# Nanobody substitutions against an ABM domain-containing protein

The target is an ABM domain-containing protein from Micrococcales.

Target sequence: MSKQFYQVIAHYQAIPEKSDEVAANLAQLAEASRNEPDNLSYTVSRALDNPHHFVIIESYGSKAGFAAHRESDHFQQIGVARIIPALEDRTVTAFYGDGSLD

Starting nanobody, numbered sequentially along the chain: EVQLVESGGGLVQAGGSLRLFCAASGFTSDILLDAWLRQAPGKRREWVALILQSGNTLYADSVKDRFTISRDNAKNTVSLQMNSLKPEDTAIYFCARLLFIGRTLWGQGTQVTVSS

All structures and binding outcomes here are computed predictions, and none has been tested by experiment.

## CDR1 and the CDR3 backbone

Could you advise me whether the binder substitutions Leu32→Phe/Phe100→Tyr weaken or strengthen its predicted grip on the target?

Prediction: They strengthen it, and this mutant becomes the parent. In CDR1, Leu32 rests on target Phe75, whereas Phe32 also reaches target Val80, Ile84 and Arg90. In CDR3, either ring at position 100 lies against target Arg70, and Thr104 gains a hydrogen bond to target Asp89. Fuller coverage of a largely hydrophobic patch plausibly helps, though neither substitution is tested alone.

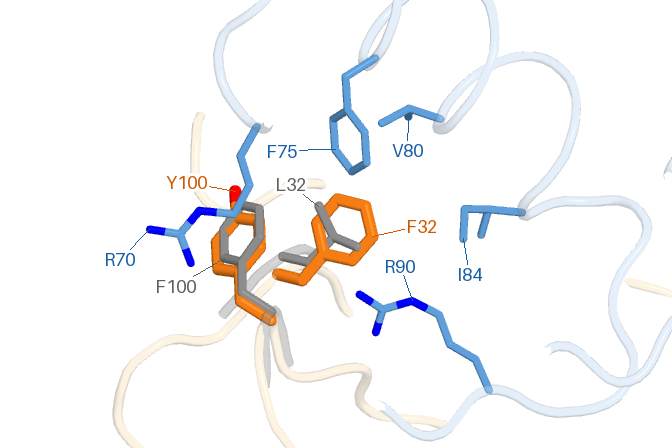
Leu32→Phe/Phe100→Tyr, with old side chains in gray, new ones in orange, and target Arg70, Phe75, Val80, Ile84 and Arg90 in blue. Dashes in these pictures mark polar contacts in a single prediction; some don't hold up in repeat predictions, and the text doesn't count them.

Is Asp30→Asn/Thr104→Val expected to be affinity-enhancing, affinity-reducing or neutral?

Prediction: Strongly affinity-reducing. The mutant cannot be placed reliably on the target. In the parent, Asp30 forms a salt bridge with target Arg70, while Thr104 hydrogen-bonds to target Asp89 and the backbone of target Arg90. Both substitutions roughly preserve shape, so the missing charge, the missing hydroxyl or both may be responsible.

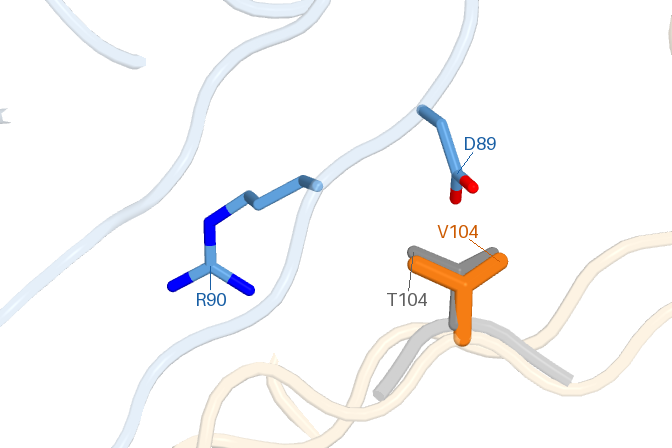
Thr104→Val laid onto the parent's pose, beside target Asp89 and Arg90.

For predicted binding, is Leu52→Thr/Gly102→Gln/Arg103→Ser an upgrade or a downgrade?

Prediction: A steep downgrade. No dependable complex emerges. The parent's Leu52 leans on target Val80, its Arg103 grazes target Arg90 and Thr91, and its Gly102 shares a backbone hydrogen bond with target Val92. Glycine fits tight spaces and unusual backbone angles, so a side chain here could upset that pairing.

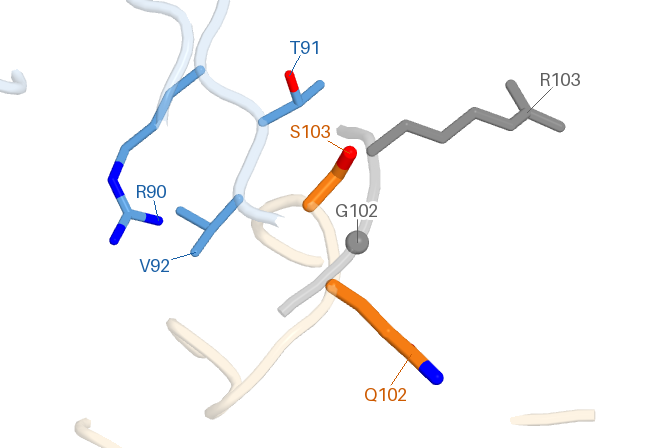
Gly102→Gln/Arg103→Ser with target Arg90, Thr91 and Val92.

Could you check whether Phe32→Tyr/Gly102→His gives the target a stronger predicted partner than the parent?

Prediction: No, a much weaker one. Its position on the target is uncertain. Tyrosine brings a hydroxyl to the ring that sat among target Phe75, Val80, Ile84 and Arg90, and histidine adds bulk where the binder's backbone met target Val92. Either could be disruptive.

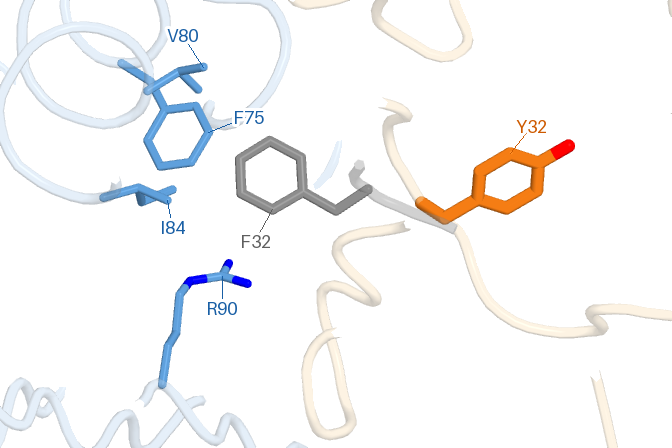
Phe32→Tyr with target Phe75, Val80, Ile84 and Arg90.

Is the Gly102→Tyr/Thr104→Arg version expected to be a better binder than the parent?

Prediction: No, it is a far poorer binder. No convincing bound arrangement appears. The parent's Gly102 and Thr104 pair with the backbones of target Val92 and Arg90, respectively. Such bonds need close, aligned chains, which large side chains may prevent.

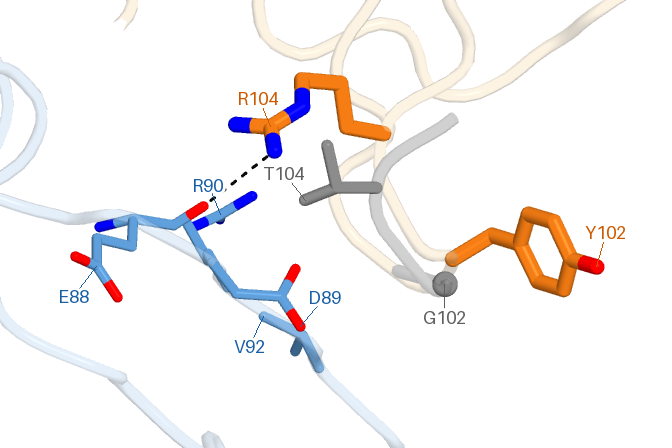
Gly102→Tyr/Thr104→Arg with target Glu88, Asp89, Arg90 and Val92.

## The target's helical patch and neighboring strand

Does Leu52→Val/Leu99→Ile weaken or strengthen the binder's modelled grip?

Prediction: It weakens it. In CDR2, the shorter Val52 only brushes target Val80, against which leucine was seated. Binder Ile99 keeps the backbone hydrogen bond to target Arg90, although its branching near the backbone could strain the loop. The contacts do not settle which substitution matters.

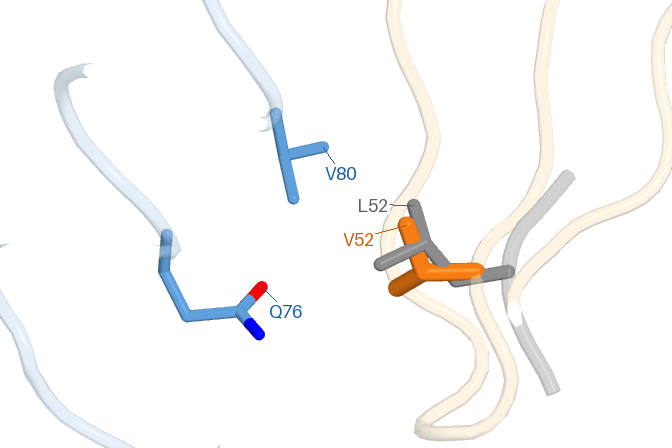
Leu52→Val with target Gln76 and Val80.

How would you classify the predicted effect of Leu99→Ala/Gly102→Leu/Thr104→Ala: affinity-enhancing, affinity-reducing or neutral?

Prediction: Sharply affinity-reducing. There is no trustworthy complex to inspect. The replaced residues all hydrogen-bond through their backbones to target Arg90 or Val92. Those backbone groups remain, suggesting that side chains matter too, perhaps through crowding at binder position 102 or the lost hydroxyl at 104.

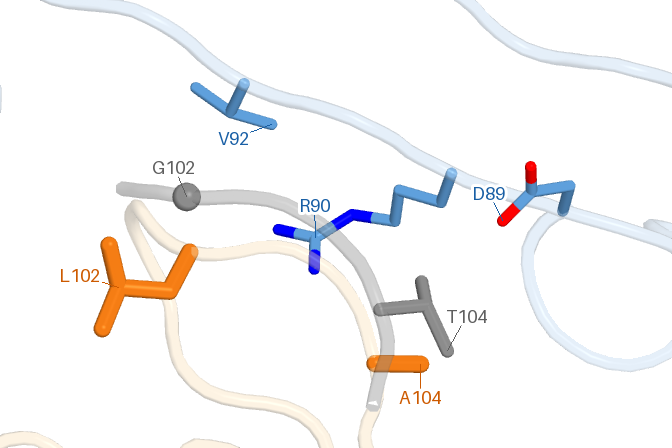
Gly102→Leu/Thr104→Ala with target Asp89, Arg90 and Val92.

Is Phe32→Tyr/Ile101→Val an upgrade or a downgrade in computed binding?

Prediction: A large downgrade. Binder Tyr32 keeps target Phe75 but lets go of Val80, Ile84 and Arg90, possibly because its hydroxyl is costly to bury there. Binder Val101 still covers target Val92, Thr93 and Ala94 but no longer reaches Phe66. The two effects cannot be separated.

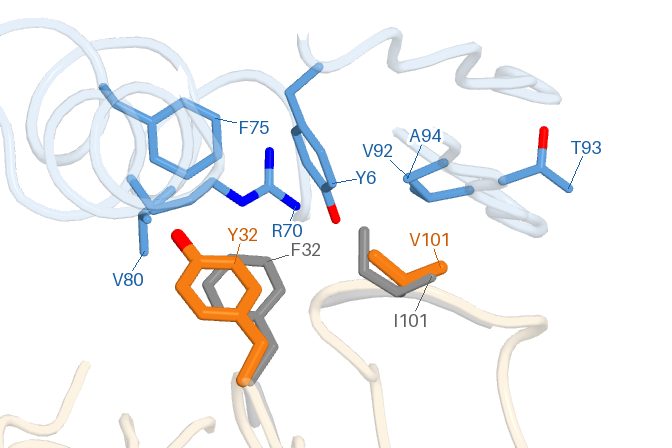
Phe32→Tyr/Ile101→Val with target residues including Phe75, Val80, Val92, Thr93 and Ala94.

Would Phe32→Leu/Leu98→Val be expected to give the target a stronger partner than the parent?

Prediction: No, a far weaker one. Binder Leu32 holds target Phe75, Val80 and Ile84 but loses Arg90, while binder Val98 holds target Arg90 but loses Ile84. Elsewhere, the binder's Ile101 leaves target Thr93 and its Thr104 stops bonding to target Asp89, although its Tyr100 gains target Phe75. Shrinking two side chains over the same patch probably leaves it underfilled.

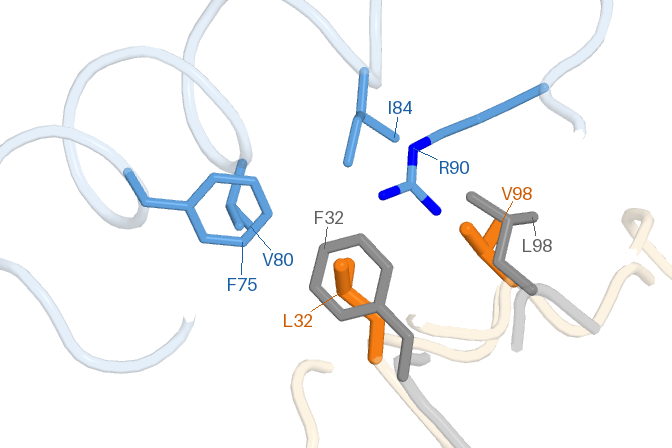
Phe32→Leu/Leu98→Val with target Phe75, Val80, Ile84 and Arg90.

## CDR2 and the flanking loops

Is the Leu52→Thr/Tyr100→Val/Arg103→Pro version predicted to bind better than the parent?

Prediction: Yes, it is the better binder and becomes the new parent. Binder Thr52 merely skims target Gln76 and Val80, and Val100 takes over tyrosine's contact with target Arg70. Binder Pro103, like arginine, hardly meets target Arg90 and Thr91, and Ile101 loses target Phe66. These contacts do not explain the gain. Proline might stiffen CDR3 in a suitable shape, but its contribution is not isolated.

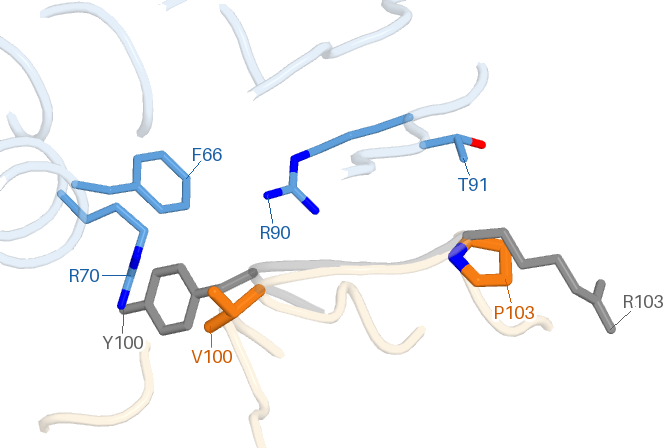
Tyr100→Val/Arg103→Pro with target Phe66, Arg70, Arg90 and Thr91.

Could you tell me whether Ile31→Val/Leu58→Trp loosens or tightens the predicted grip?

Prediction: It tightens it, and both substitutions pass into the parent. Binder Leu58 sits against target Ala81. Trp58 keeps that contact, extends to target Pro85 and hydrogen-bonds to the backbone of target Ala81, as its broad ring and NH group allow. Neither residue at binder position 31 makes lasting contact, so tryptophan is the likelier contributor, though an indirect effect of Val31 remains possible.

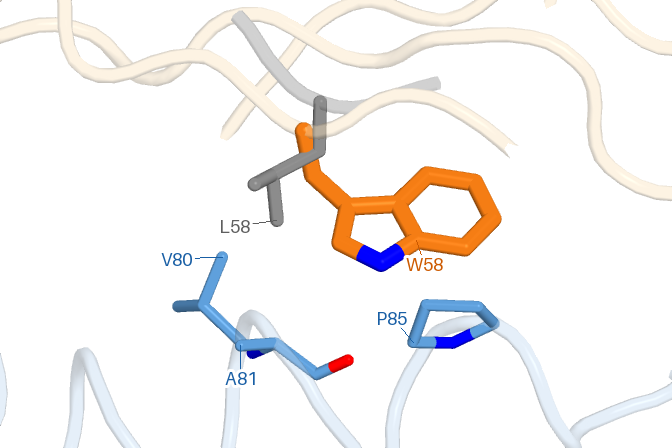
Leu58→Trp with target Val80, Ala81 and Pro85.

Is Phe32→Leu/Leu99→Pro modelled as affinity-enhancing, affinity-reducing or neutral?

Prediction: About neutral, so the parent is retained. Binder Leu32 keeps only target Phe75, while Pro99 preserves the backbone hydrogen bond to target Arg90. Meanwhile, the binder's Leu33 settles against target Ile84 and its Val100 backbone bonds to target Arg90. These additions may offset the loss of the phenyl ring.

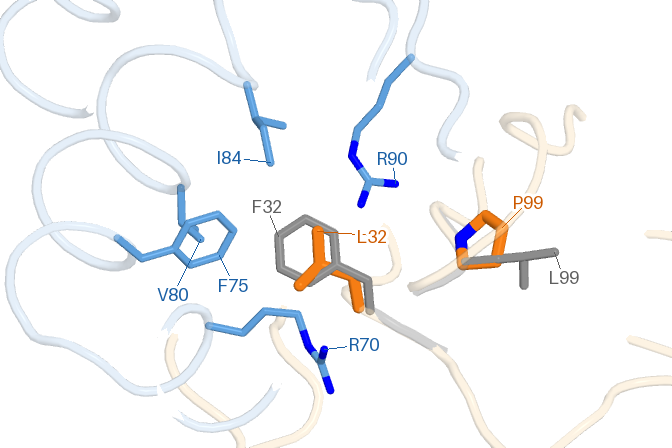
Phe32→Leu/Leu99→Pro with target Arg70, Phe75, Val80, Ile84 and Arg90.

For expected binding, is Thr52→Phe/Thr104→Ile an upgrade or a downgrade?

Prediction: A downgrade. Binder Phe52 presses on target Val80, which threonine only grazed, but binder Leu50 loses that same contact. Binder Ile104 lies against target Asp89 and Arg90 without threonine's hydrogen bonds to the Arg90 backbone. Nonpolar contact seems a poor replacement for bonding along this strand.

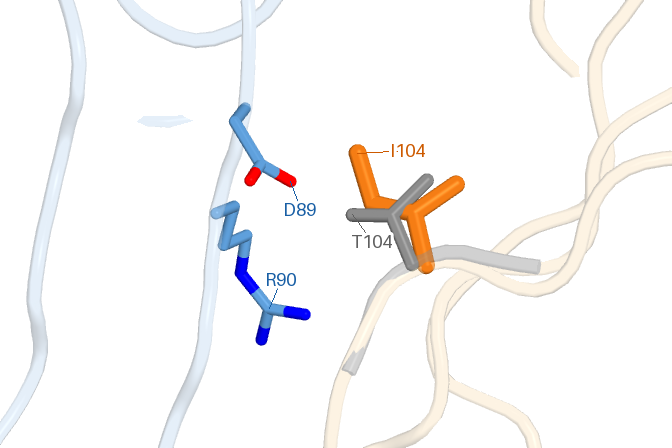
Thr104→Ile with target Asp89 and Arg90.

Could you check whether Phe32→Tyr/Leu33→Ile makes a stronger predicted partner than the parent?

Prediction: No, a much weaker one. Binder Tyr32 has no stable contact with the patch that phenylalanine covered, and Ile33, like leucine, stays marginal near target Ile84. The binder's Arg44 loses target Ile15, Ile101 loses target Val92, and Thr104 loses its backbone pairing with target Arg90. New contacts from binder Leu50 to target Ile84 and Pro85, and from binder Val100 to target Phe66, suggest a shifted fit, perhaps prompted by the hydroxyl.

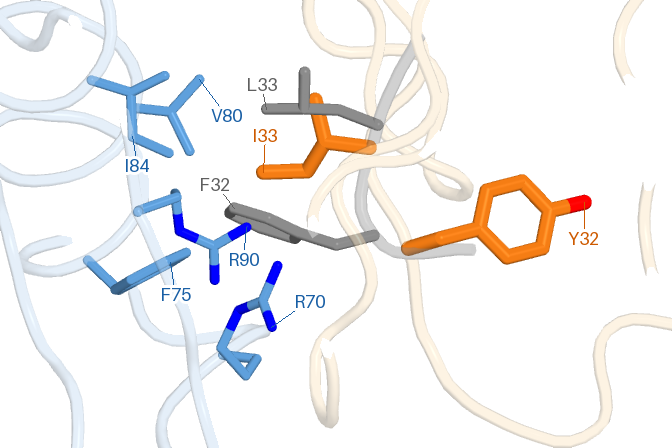
Phe32→Tyr/Leu33→Ile with target Arg70, Phe75, Val80, Ile84 and Arg90.

## Contacts with target Gln76, Ala81 and Val92

Is the Asn56→Ser/Trp58→Leu/Val100→Tyr version computed to be a better binder than the parent?

Prediction: No, it is a poorer binder. Ser56 lacks asparagine's hydrogen bond to target Gln76, and Leu58 still touches target Ala81 but gives up the bond to its backbone and the contact with target Pro85. Binder Tyr100 stays on target Arg70. Elsewhere, the binder gains a bond to the target's Ile84 backbone and contact with Phe66, while shedding contacts with target Ile15 and Val80. The CDR2 losses plausibly dominate.

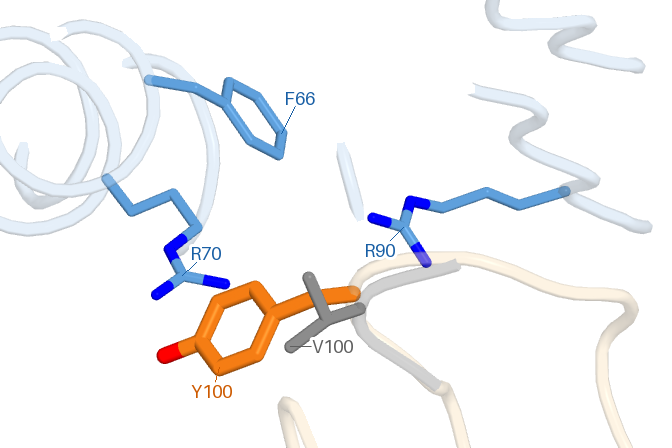
Val100→Tyr with target Phe66, Arg70 and Arg90.

Does Asn56→Lys/Gly102→Tyr weaken or strengthen the expected grip?

Prediction: It weakens it greatly. How this mutant would sit is unresolved. Lysine may be too long to reproduce asparagine's bond to target Gln76, and tyrosine may obstruct glycine's close approach to target Val92.

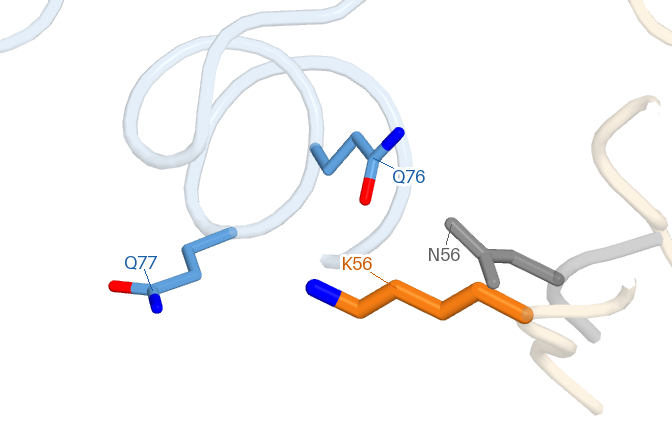
Asn56→Lys with target Gln76 and Gln77.

Would you expect Thr52→Asn/Asn56→Lys/Gly102→Val to be affinity-enhancing, affinity-reducing or neutral?

Prediction: Heavily affinity-reducing. No reliable binding geometry is found. The parent's Thr52 makes only glancing contact, but its Asn56 bonds to target Gln76 and its Gly102 to target Val92. The result matches the earlier mutants lacking Gly102, making that substitution the leading suspect.

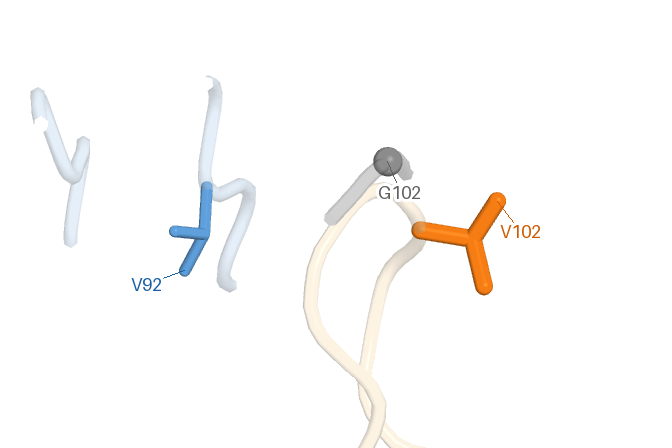
Gly102→Val with target Val92.

For modelled binding, is Trp58→Leu/Val100→Phe an upgrade or a downgrade?

Prediction: A downgrade. Binder Leu58 again forfeits target Pro85 and the hydrogen bond to target Ala81, while Phe100 remains against target Arg70. The binder's Trp47 loses target Ile84 and its bond to the target's Leu87 backbone, and its Arg44 loses target Ile15. A salt bridge from binder Asp30 to target Arg70 and contact from binder Ile101 to target Phe66 apparently fail to compensate.

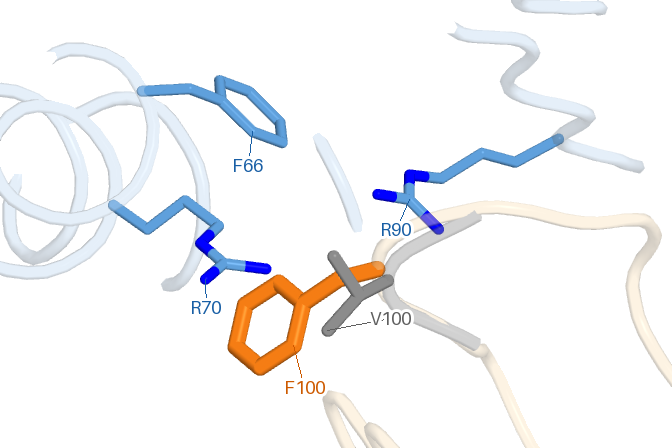
Val100→Phe with target Phe66, Arg70 and Arg90.

## The whole interface

The best design is the parent established by Ile31→Val/Leu58→Trp. It differs from the start by Ile31→Val/Leu32→Phe/Leu52→Thr/Leu58→Trp/Phe100→Val/Arg103→Pro and is predicted to bind far better, with a confidently modelled interface.

Final sequence: EVQLVESGGGLVQAGGSLRLFCAASGFTSDVFLDAWLRQAPGKRREWVALITQSGNTWYADSVKDRFTISRDNAKNTVSLQMNSLKPEDTAIYFCARLLVIGPTLWGQGTQVTVSS

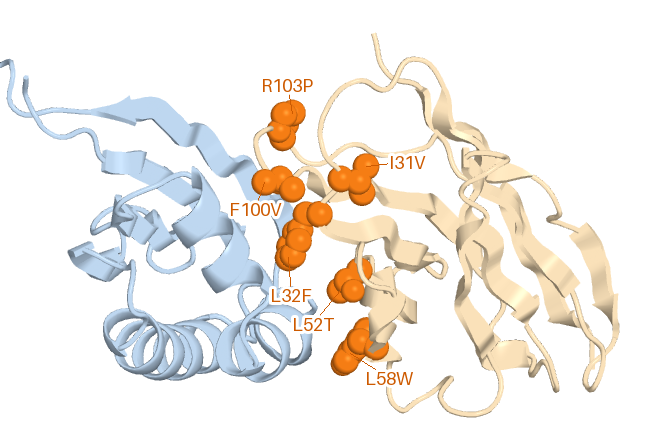
The final complex, with the target in pale blue, the binder in pale orange and side chains that differ from the start as orange spheres.

The predictions favor a CDR3 that hydrogen-bonds along target Arg90 and Val92 through binder positions 99, 102 and 104, with nonpolar Ile101 covering target Val92 to Ala94. They favor keeping tiny Gly102 and hydroxyl-bearing Thr104. Every mutant replacing either fares worse, although each also carries other substitutions.

Over the target's helical patch, they favor substantial hydrophobic side chains at binder positions 32 and 98, here phenylalanine and leucine. Leu32 is tolerated alongside Pro99, but every mutant with Tyr32 fares much worse, as does the one shrinking both 32 and 98.

In CDR2, they favor a large, hydrogen-bonding ring in Trp58 against target Ala81 and Pro85, accompanied by polar Asn56 at target Gln76 and Leu50 at target Val80. The binder's framework also contributes, though it is never varied: Arg44 forms salt bridges with target Glu17 and Glu88, and Trp47 covers target Ile84 and Pro85.

Bulk appears unnecessary at binder positions 52, 100 and 103, where threonine, valine and proline serve well together. Overall, the predictions favor filling the helical patch without adding a hydroxyl to it, and leaving the backbone pairing uncrowded.